# Engineering a nanobody against a bacterial response regulator

The target is a bacterial response regulator: MKKILIVDDSVSIANAMRRALESLRYEVETLHESATFFDGRVTAFDPDLLILDINMPRFDGFYVLEMAKKINTCPRAKFLMCSTKIFEQDLNRARSLGADDFLIKPFNAAELTAKISALIGPP

The starting nanobody, numbered sequentially along its chain: EVQLVESGGGLVQAGGSLRLSCVASGIITDDTLLAWYRQPPGNERDWVATIFRSRTVYADSVKGRFTVSRDNAKNTLYLQMNSLEPEDTATYYCWDPENRIWGQGTLVTVSS

Backbone model:
């Protein structure tokens, strides 16, 4: 069963995504405080996919992505970046830091599912 | 094997200051991510501060009062704690996520 970690400071958005993905038989966890990303719980969960919001307090999604790659936290995981604003600079930055794909809010369940299936396949 | 040893904890009055040290047995460089956490009595571990290269970030509850720094030549991470409050009472831990090593902690007690 494929494992997905949602990192987003918005509890309501993260829970909506969790419900949609759990209904599709993915194993899903959420993390709402990016500053705790590196305390061991993410490594213990060992996700196949990280859905990583960019705009978060303390550690934004670019910082988390850069640090996760540097310290090899989730070496087999795909990184799907998520944001309400997408400028070409953000896309280039995400790719240069090692992101696998990008998703713009708001999105529907079909858009979310298509991105996830393309990155990690079915559950 | 990499080990982290914290020191500098103790009893201090509210408004006082303490400087905690975390000595690593391995080499610390500017590319080494290190963090301070604390565990208040009866509570879970809370993130305090992180240092990586020239960037330092702090939890809102300690921002402006605590300063993290490091001395790579001594393989040591520091936490300068000023304007201490009773709510800062906790066991303070150093964390190295790359090696997945916690220190054994140093107790800070802030009396009113």
């Amino acid at each position: 069963m494929k494992k997905i970690l949602i990192v987003d400071d918005s509890v309501s958005i993260a829970n909506a995504m969790r419900r949609a993905l759990e209904s599709l038989r993915y194993e899903v966890e959420t993390l709402h405080e990016s500053a705790t990303f590196f305390d061991g719980r993410v490594t213990a969960f060992d996700p196949d996919l990280l859905i990583l919001d960019i705009n978060m307090p303390r550690f934004d999604g670019f910082y988390v992505l850069e640090m996760a790659k540097k310290i090899n936290t989730c070496p087999r995981a795909k990184f799907l970046m998520c944001s309400t604003k997408i400028f070409e600079q953000d896309l280039n930055r995400a790719r240069s830091l090692g992101a696998d794909d990008f998703l713009i809010k708001p999105f529907n369940a079909a858009e979310l599912t298509a991105k996830i299936s393309a990155l990690i396949g079915p559950p | 094997e990499v080990q982290l040893v914290e020191s500098g904890g103790g009893l201090v009055q509210a408004g006082g200051s303490l400087r905690l040290s975390c000595v690593a047995s391995g080499i610390i460089t500017d590319d080494t991510l290190l963090a301070w956490y604390r565990q208040p009595p009866g509570n879970e571990r809370d993130w305090v501060a992180t240092i990586f290269r020239s960037r330092t970030v702090y939890a809102d509850s300690v921002k402006g009062r605590f300063t993290v720094s490091r001395d790579n030549a001594k393989n040591t991470l520091y936490l300068q704690m000023n304007s201490l409050e009773p709510e800062d009472t906790a066991t303070y831990y150093c964390w190295d996520p790359e090696n997945r090593i916690w220190g054994q902690g140093t107790l800070v007690t802030v009396s009113s």

All structures and effects on binding described here are computed predictions, not measurements.

## Candidate 1

The binder receives glutamate in place of Asp31 and serine in place of Leu33, and its predicted grip on the target loosens. In the starting design, these CDR1 residues meet a target helix: Asp31 forms a backbone hydrogen bond with target Lys70, and Leu33 rests against target Met67. The candidate cannot be placed reliably on the target, and neither replacement can be blamed alone. The starting design remains the template, the best design so far, on which the next candidate is built.

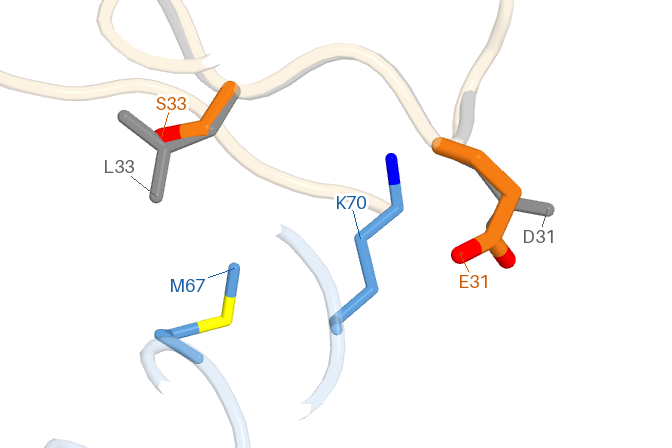
Glutamate in place of Asp31 and serine in place of Leu33, overlaid on the template's pose, with old side chains gray, new ones orange and target Met67 and Lys70 blue. The close-ups each come from a single predicted structure, whose polar contacts are dashed; a bond that most other predictions lack is treated as absent in the text.

## Candidate 2

Lysine in place of Phe52, with tyrosine in place of Glu98, is predicted to weaken binding greatly. In the template, Phe52 of CDR2 contacts target Met67, while Glu98 of CDR3 forms a salt bridge with target Lys70 and touches target Ile71. No dependable binding mode emerges. A charge beside nonpolar methionine may be costly, although the tyrosine could also contribute. Both replacements are dropped.

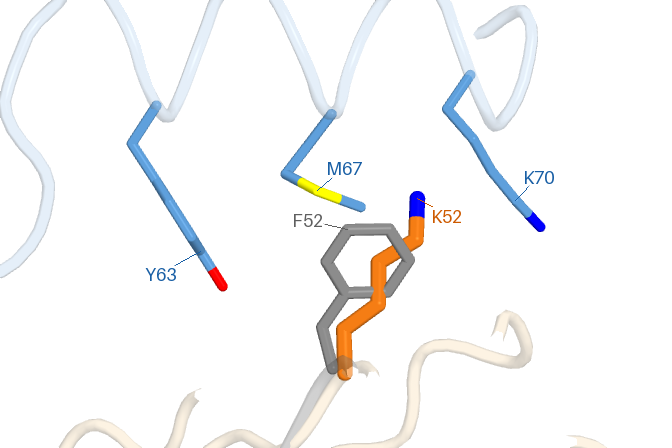
Lysine in place of Phe52, overlaid on the template's pose near target Tyr63, Met67 and Lys70.

## Candidate 3

With histidine in place of both Arg53 and Trp95, modelled target engagement falls below the template's. Arg53 in CDR2 pairs with target Glu66, and Trp95 in CDR3 hydrogen-bonds to the backbone of target Phe38 while lying against target Asp39. Histidine, smaller than either and mostly uncharged, may fill neither role, but the candidate's position is too uncertain to tell. The template stands.

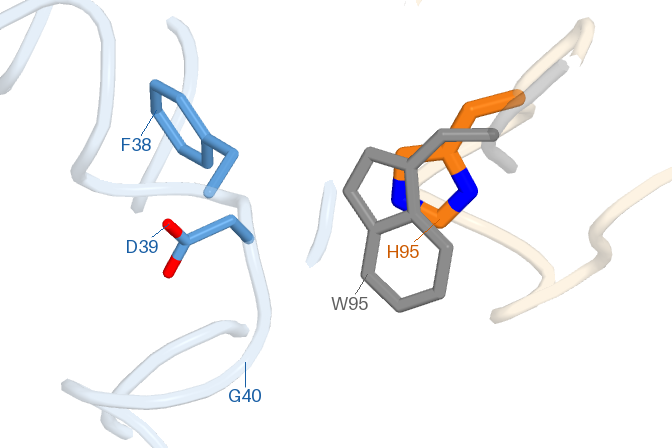
Histidine in place of Trp95, with target Phe38, Asp39 and Gly40.

## Candidate 4

If lysine is put in place of Arg100, the nanobody is expected to bind better. Both side chains are positively charged, and at this CDR3 position both merely graze target Thr43, so the contacts do not explain the gain. Lys100 enters the template.

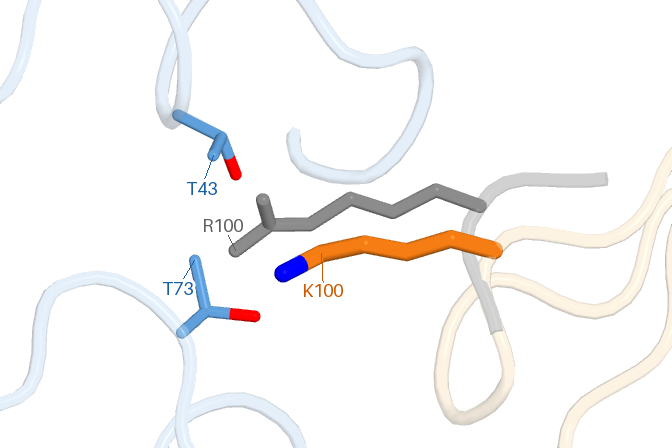
Lysine in place of Arg100, with target Thr43 and Thr73.

## Candidate 5

For this binder, serine in place of Leu33 with isoleucine in place of Thr56 is computed to be roughly neutral for binding. Leu33 in the current template reaches target Phe38 and Met67, whereas the shorter serine reaches only Met67. Position 56 in CDR2 makes no consistent contact with either side chain. Leucine's bulk thus appears dispensable here, but the template is unchanged.

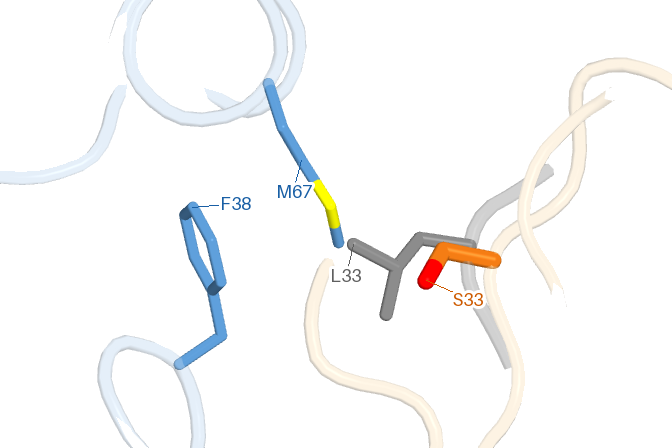
Serine in place of Leu33, with target Phe38 and Met67.

## Candidate 6

Glycine in place of Val57, with glutamate in place of Tyr58, strengthens predicted binding. Val57 in CDR2 presses against Arg58 and Phe59 in a target loop, which glycine only brushes. Binder position 58 scarcely reaches target Arg58 before or after, while framework Trp47 gains contact with target Glu33. Glycine may let the binder settle differently, or glutamate may attract the arginine from a distance. Both replacements join the template.

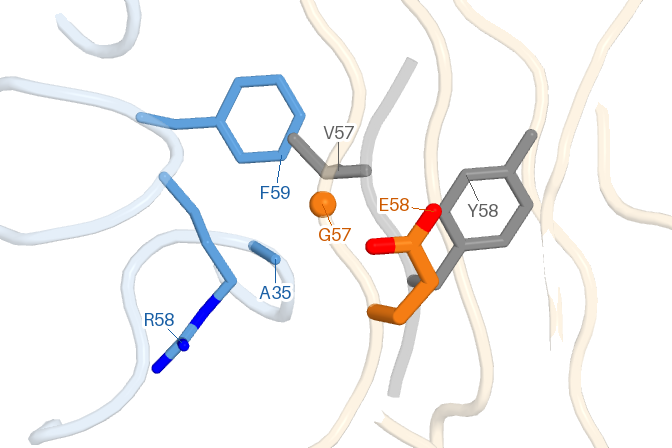
Glycine in place of Val57 and glutamate in place of Tyr58, with target Ala35, Arg58 and Phe59.

## Candidate 7

The binder takes arginine in place of Pro97, and its modelled hold on the target loosens sharply. Pro97 in CDR3 sits against the ring of target Phe38; with arginine, no trustworthy arrangement of the complex is found. A long, charged side chain probably suits this nonpolar spot poorly. The template keeps proline.

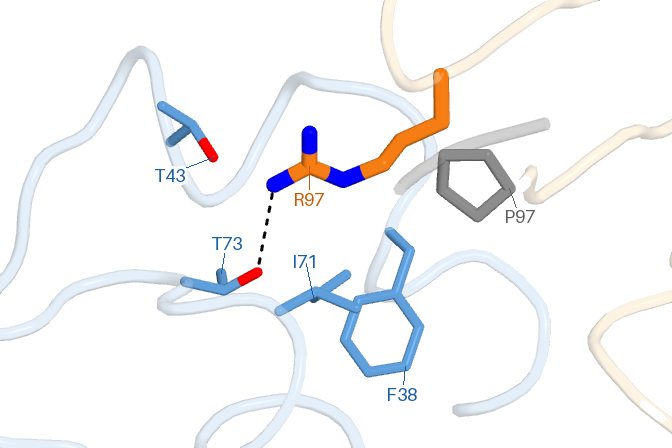
Arginine in place of Pro97, with target Phe38, Thr43, Ile71 and Thr73.

## Candidate 8

Threonine in place of Ser54 is predicted to leave binding about the same. Ser54 in CDR2 has no regular partner on the target, and threonine, larger by a methyl group, just skims target Tyr63. So marginal a contact seems to add little, and the template keeps serine.

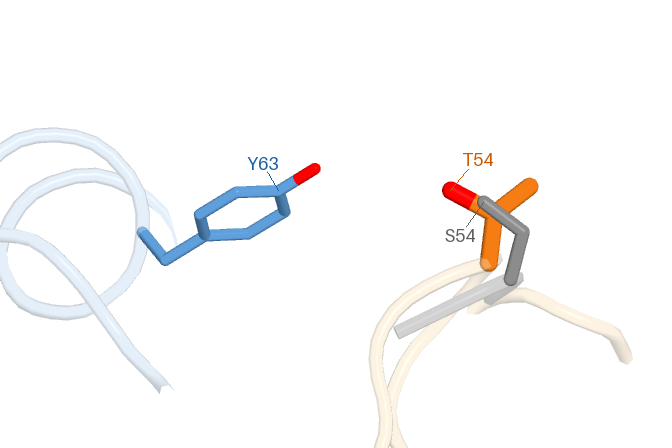
Threonine in place of Ser54, with target Tyr63.

## Candidate 9

With glycine in place of Arg55 and threonine in place of Gly57, computed engagement drops far below the template's. Arg55 in CDR2 lies along target Phe59 and forms a salt bridge with target Asp60. Glycine has no side chain to do either, while threonine restores a branched group at position 57. Either change might explain why the candidate finds no reliable seat, and neither is retained.

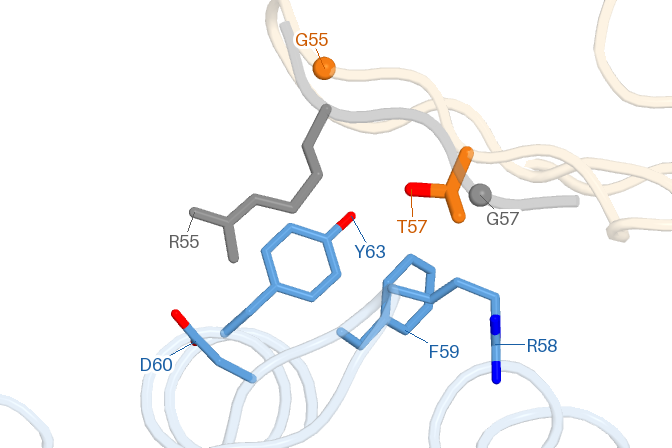
Glycine in place of Arg55 and threonine in place of Gly57, with target Arg58, Phe59, Asp60 and Tyr63.

## Candidate 10

If isoleucine is put in place of Phe52 and methionine in place of Trp95, the nanobody is expected to bind worse. Isoleucine preserves phenylalanine's contacts with target Tyr63 and Met67 and adds target Phe59. Methionine still meets target Asp39 but, lacking tryptophan's ring NH, loses the hydrogen bond to the backbone of target Phe38. That loss is a plausible cause, though it is not isolated. The template stands.

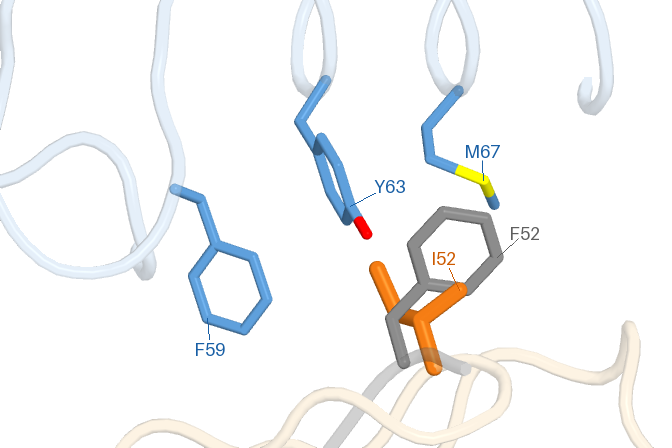
Isoleucine in place of Phe52, with target Phe59, Tyr63 and Met67.

## Candidate 11

For this binder, asparagine in place of both Phe52 and Arg53 makes little difference to predicted binding. Asn52 gives up target Met67 but stays against target Tyr63 and hydrogen-bonds to it. The salt bridges from position 53 to target Glu66 and from Glu98 to target Lys70 disappear, while Trp95 gains packing against target Phe38. Gains and losses may roughly cancel, and the template is kept.

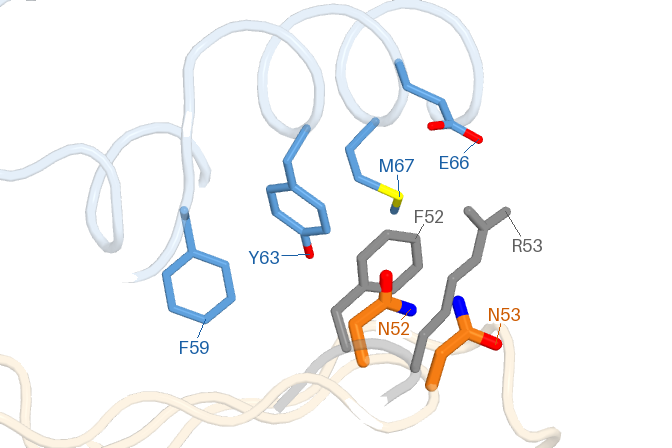
Asparagine in place of Phe52 and Arg53, with target Phe59, Tyr63, Glu66 and Met67.

## Candidate 12

Serine in place of Leu33, with methionine in place of Phe52, greatly strengthens predicted binding. Serine withdraws from target Phe38 and hardly reaches target Met67. Met52 retains contact with target Tyr63 and Met67, extends to target Phe38 and Phe59, and adds a backbone hydrogen bond with Tyr63. Elsewhere, framework Tyr37 gains a hydrogen bond to target Asp39 and Trp95 settles against target Phe38, although Glu98 loses its salt bridge to target Lys70.

Because Ser33 brings no evident gain in earlier pairings, cooperation is a reasonable inference: the small serine may leave room for flexible methionine to fit among the target's aromatic rings. Both enter the template.

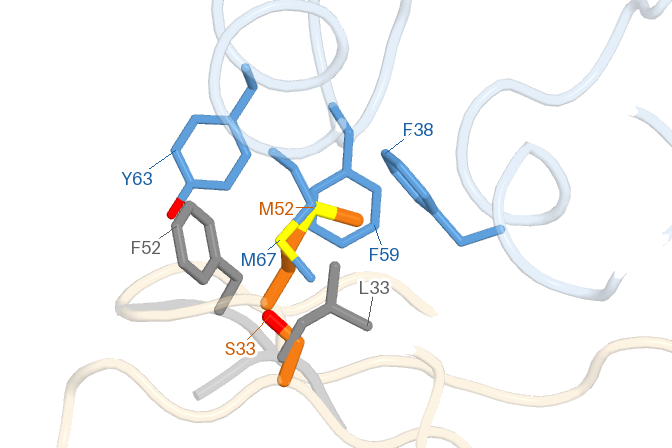
Methionine in place of Phe52 and serine in place of Leu33, with target Phe38, Phe59, Tyr63 and Met67.

## Candidate 13

The binder is given lysine in place of Gly57 and valine in place of Trp95, and its predicted grip becomes far weaker. Lysine brings bulk and positive charge to a position bordering target Arg58 and Phe59. Valine cannot supply tryptophan's hydrogen bond and offers less surface to target Phe38 and Asp39. Either could be responsible, as no convincing complex is modelled. Both are discarded.

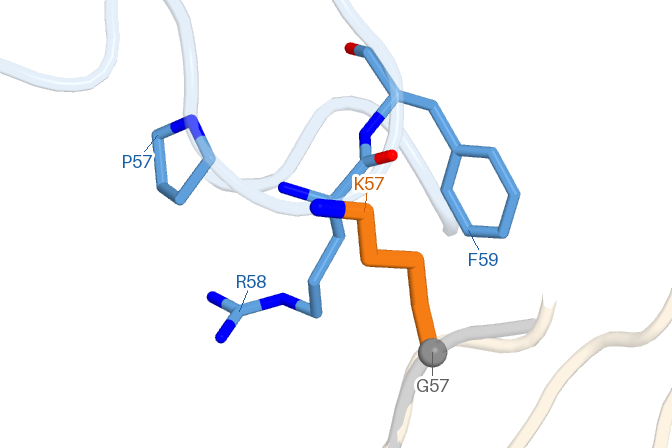
Lysine in place of Gly57, overlaid on the template's pose near target Pro57, Arg58 and Phe59.

## Candidate 14

Aspartate in place of Met52 is predicted to weaken binding severely. Met52 nestles among target Phe38, Phe59, Tyr63 and Met67, and this replacement alone leaves the binder without a well-defined placement. The likely reason is that a short, charged side chain fills the hydrophobic patch poorly and is costly to strip of water. The template keeps methionine.

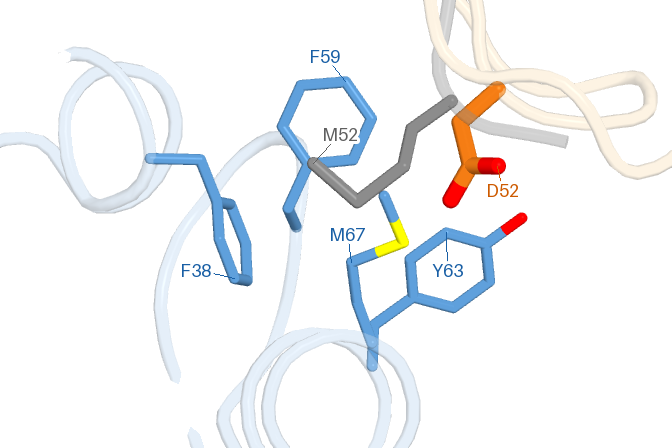
Aspartate in place of Met52, overlaid on the template's pose near target Phe38, Phe59, Tyr63 and Met67.

## Candidate 15

With methionine in place of both Ser54 and Pro97, modelled engagement improves on the template's. Position 54 still only grazes target Tyr63, and position 97 still rests on target Phe38, so the contacts offer no clear explanation. Methionine may fit that ring better than proline does, but neither replacement is tested alone. Both are carried forward.

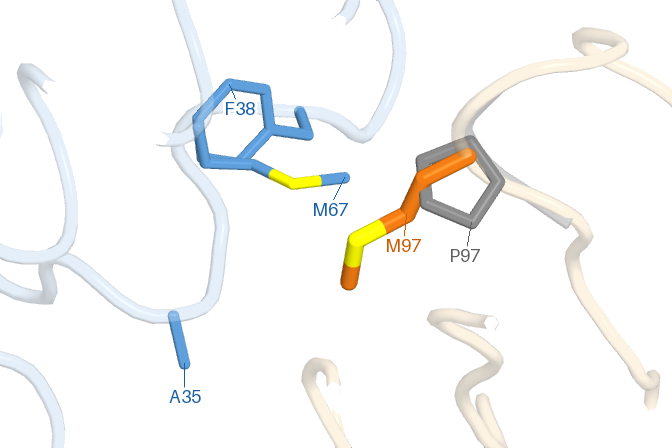
Methionine in place of Pro97, with target Ala35, Phe38 and Met67.

## Candidate 16

If threonine is put in place of Ser33 and asparagine in place of Glu58, the nanobody is expected to bind far worse. The two positions keep their faint contacts with target Met67 and Arg58, respectively, yet Met52 loses both its packing and its backbone hydrogen bond with target Tyr63. Threonine's extra methyl group may displace Met52, and removing a negative charge near target Arg58 may also matter. Neither replacement is adopted.

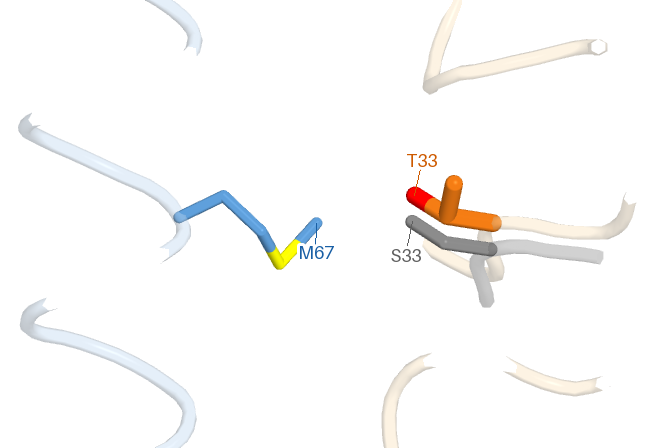
Threonine in place of Ser33, with target Met67.

## The resulting design

Candidate 15 is the best design overall, with a confidently modelled interface and far better predicted binding than the start. It carries Ser33, Met52, Met54, Gly57, Glu58, Met97 and Lys100.

Its sequence is: EVQLVESGGGLVQAGGSLRLSCVASGIITDDTSLAWYRQPPGNERDWVATIMRMRTGEADSVKGRFTVSRDNAKNTLYLQMNSLEPEDTATYYCWDMENKIWGQGTLVTVSS

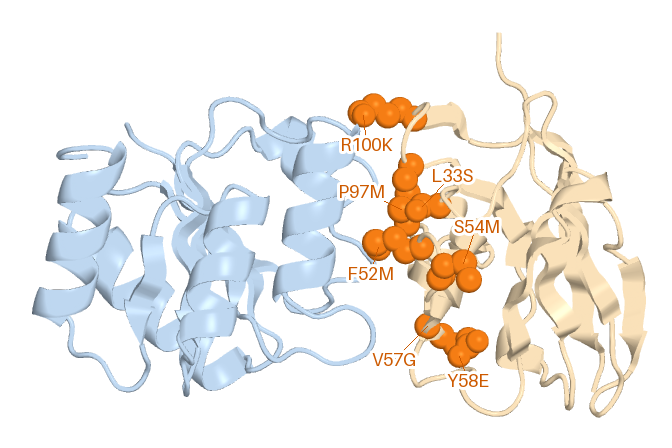
The final complex, with the target pale blue, the binder pale orange and side chains that differ from the start as orange spheres.

## What this target wants from a binder

The predictions favor nonpolar side chains against the patch formed by target Phe38, Phe59, Tyr63 and Met67. The preferred binder combines methionine at 52 with a small serine at 33, and methionine at 97 with another at 54. They also favor keeping Trp95, which joins binder Tyr37 in hydrogen-bonding to the target loop at Phe38 and Asp39.

Around this center, binder Trp47 covers target Glu33, Ala35, Thr36 and Arg58, while binder Thr50 and Arg55 meet target Phe59. Binder Asp31, Arg53 and Asp60 form salt bridges with target Lys70, Glu66 and Arg58, respectively, whereas the bridge from binder Glu98 appears expendable. Binder Gly57 and Glu58 are favored as a pair, and Lys100 for reasons the contacts do not reveal.

The predictions argue against charge at binder position 52 and arginine at 97. Less certainly, because these changes occur only in pairs, they discourage replacing Trp95, removing the side chain of Arg55, enlarging Gly57, and combining threonine at 33 with asparagine at 58.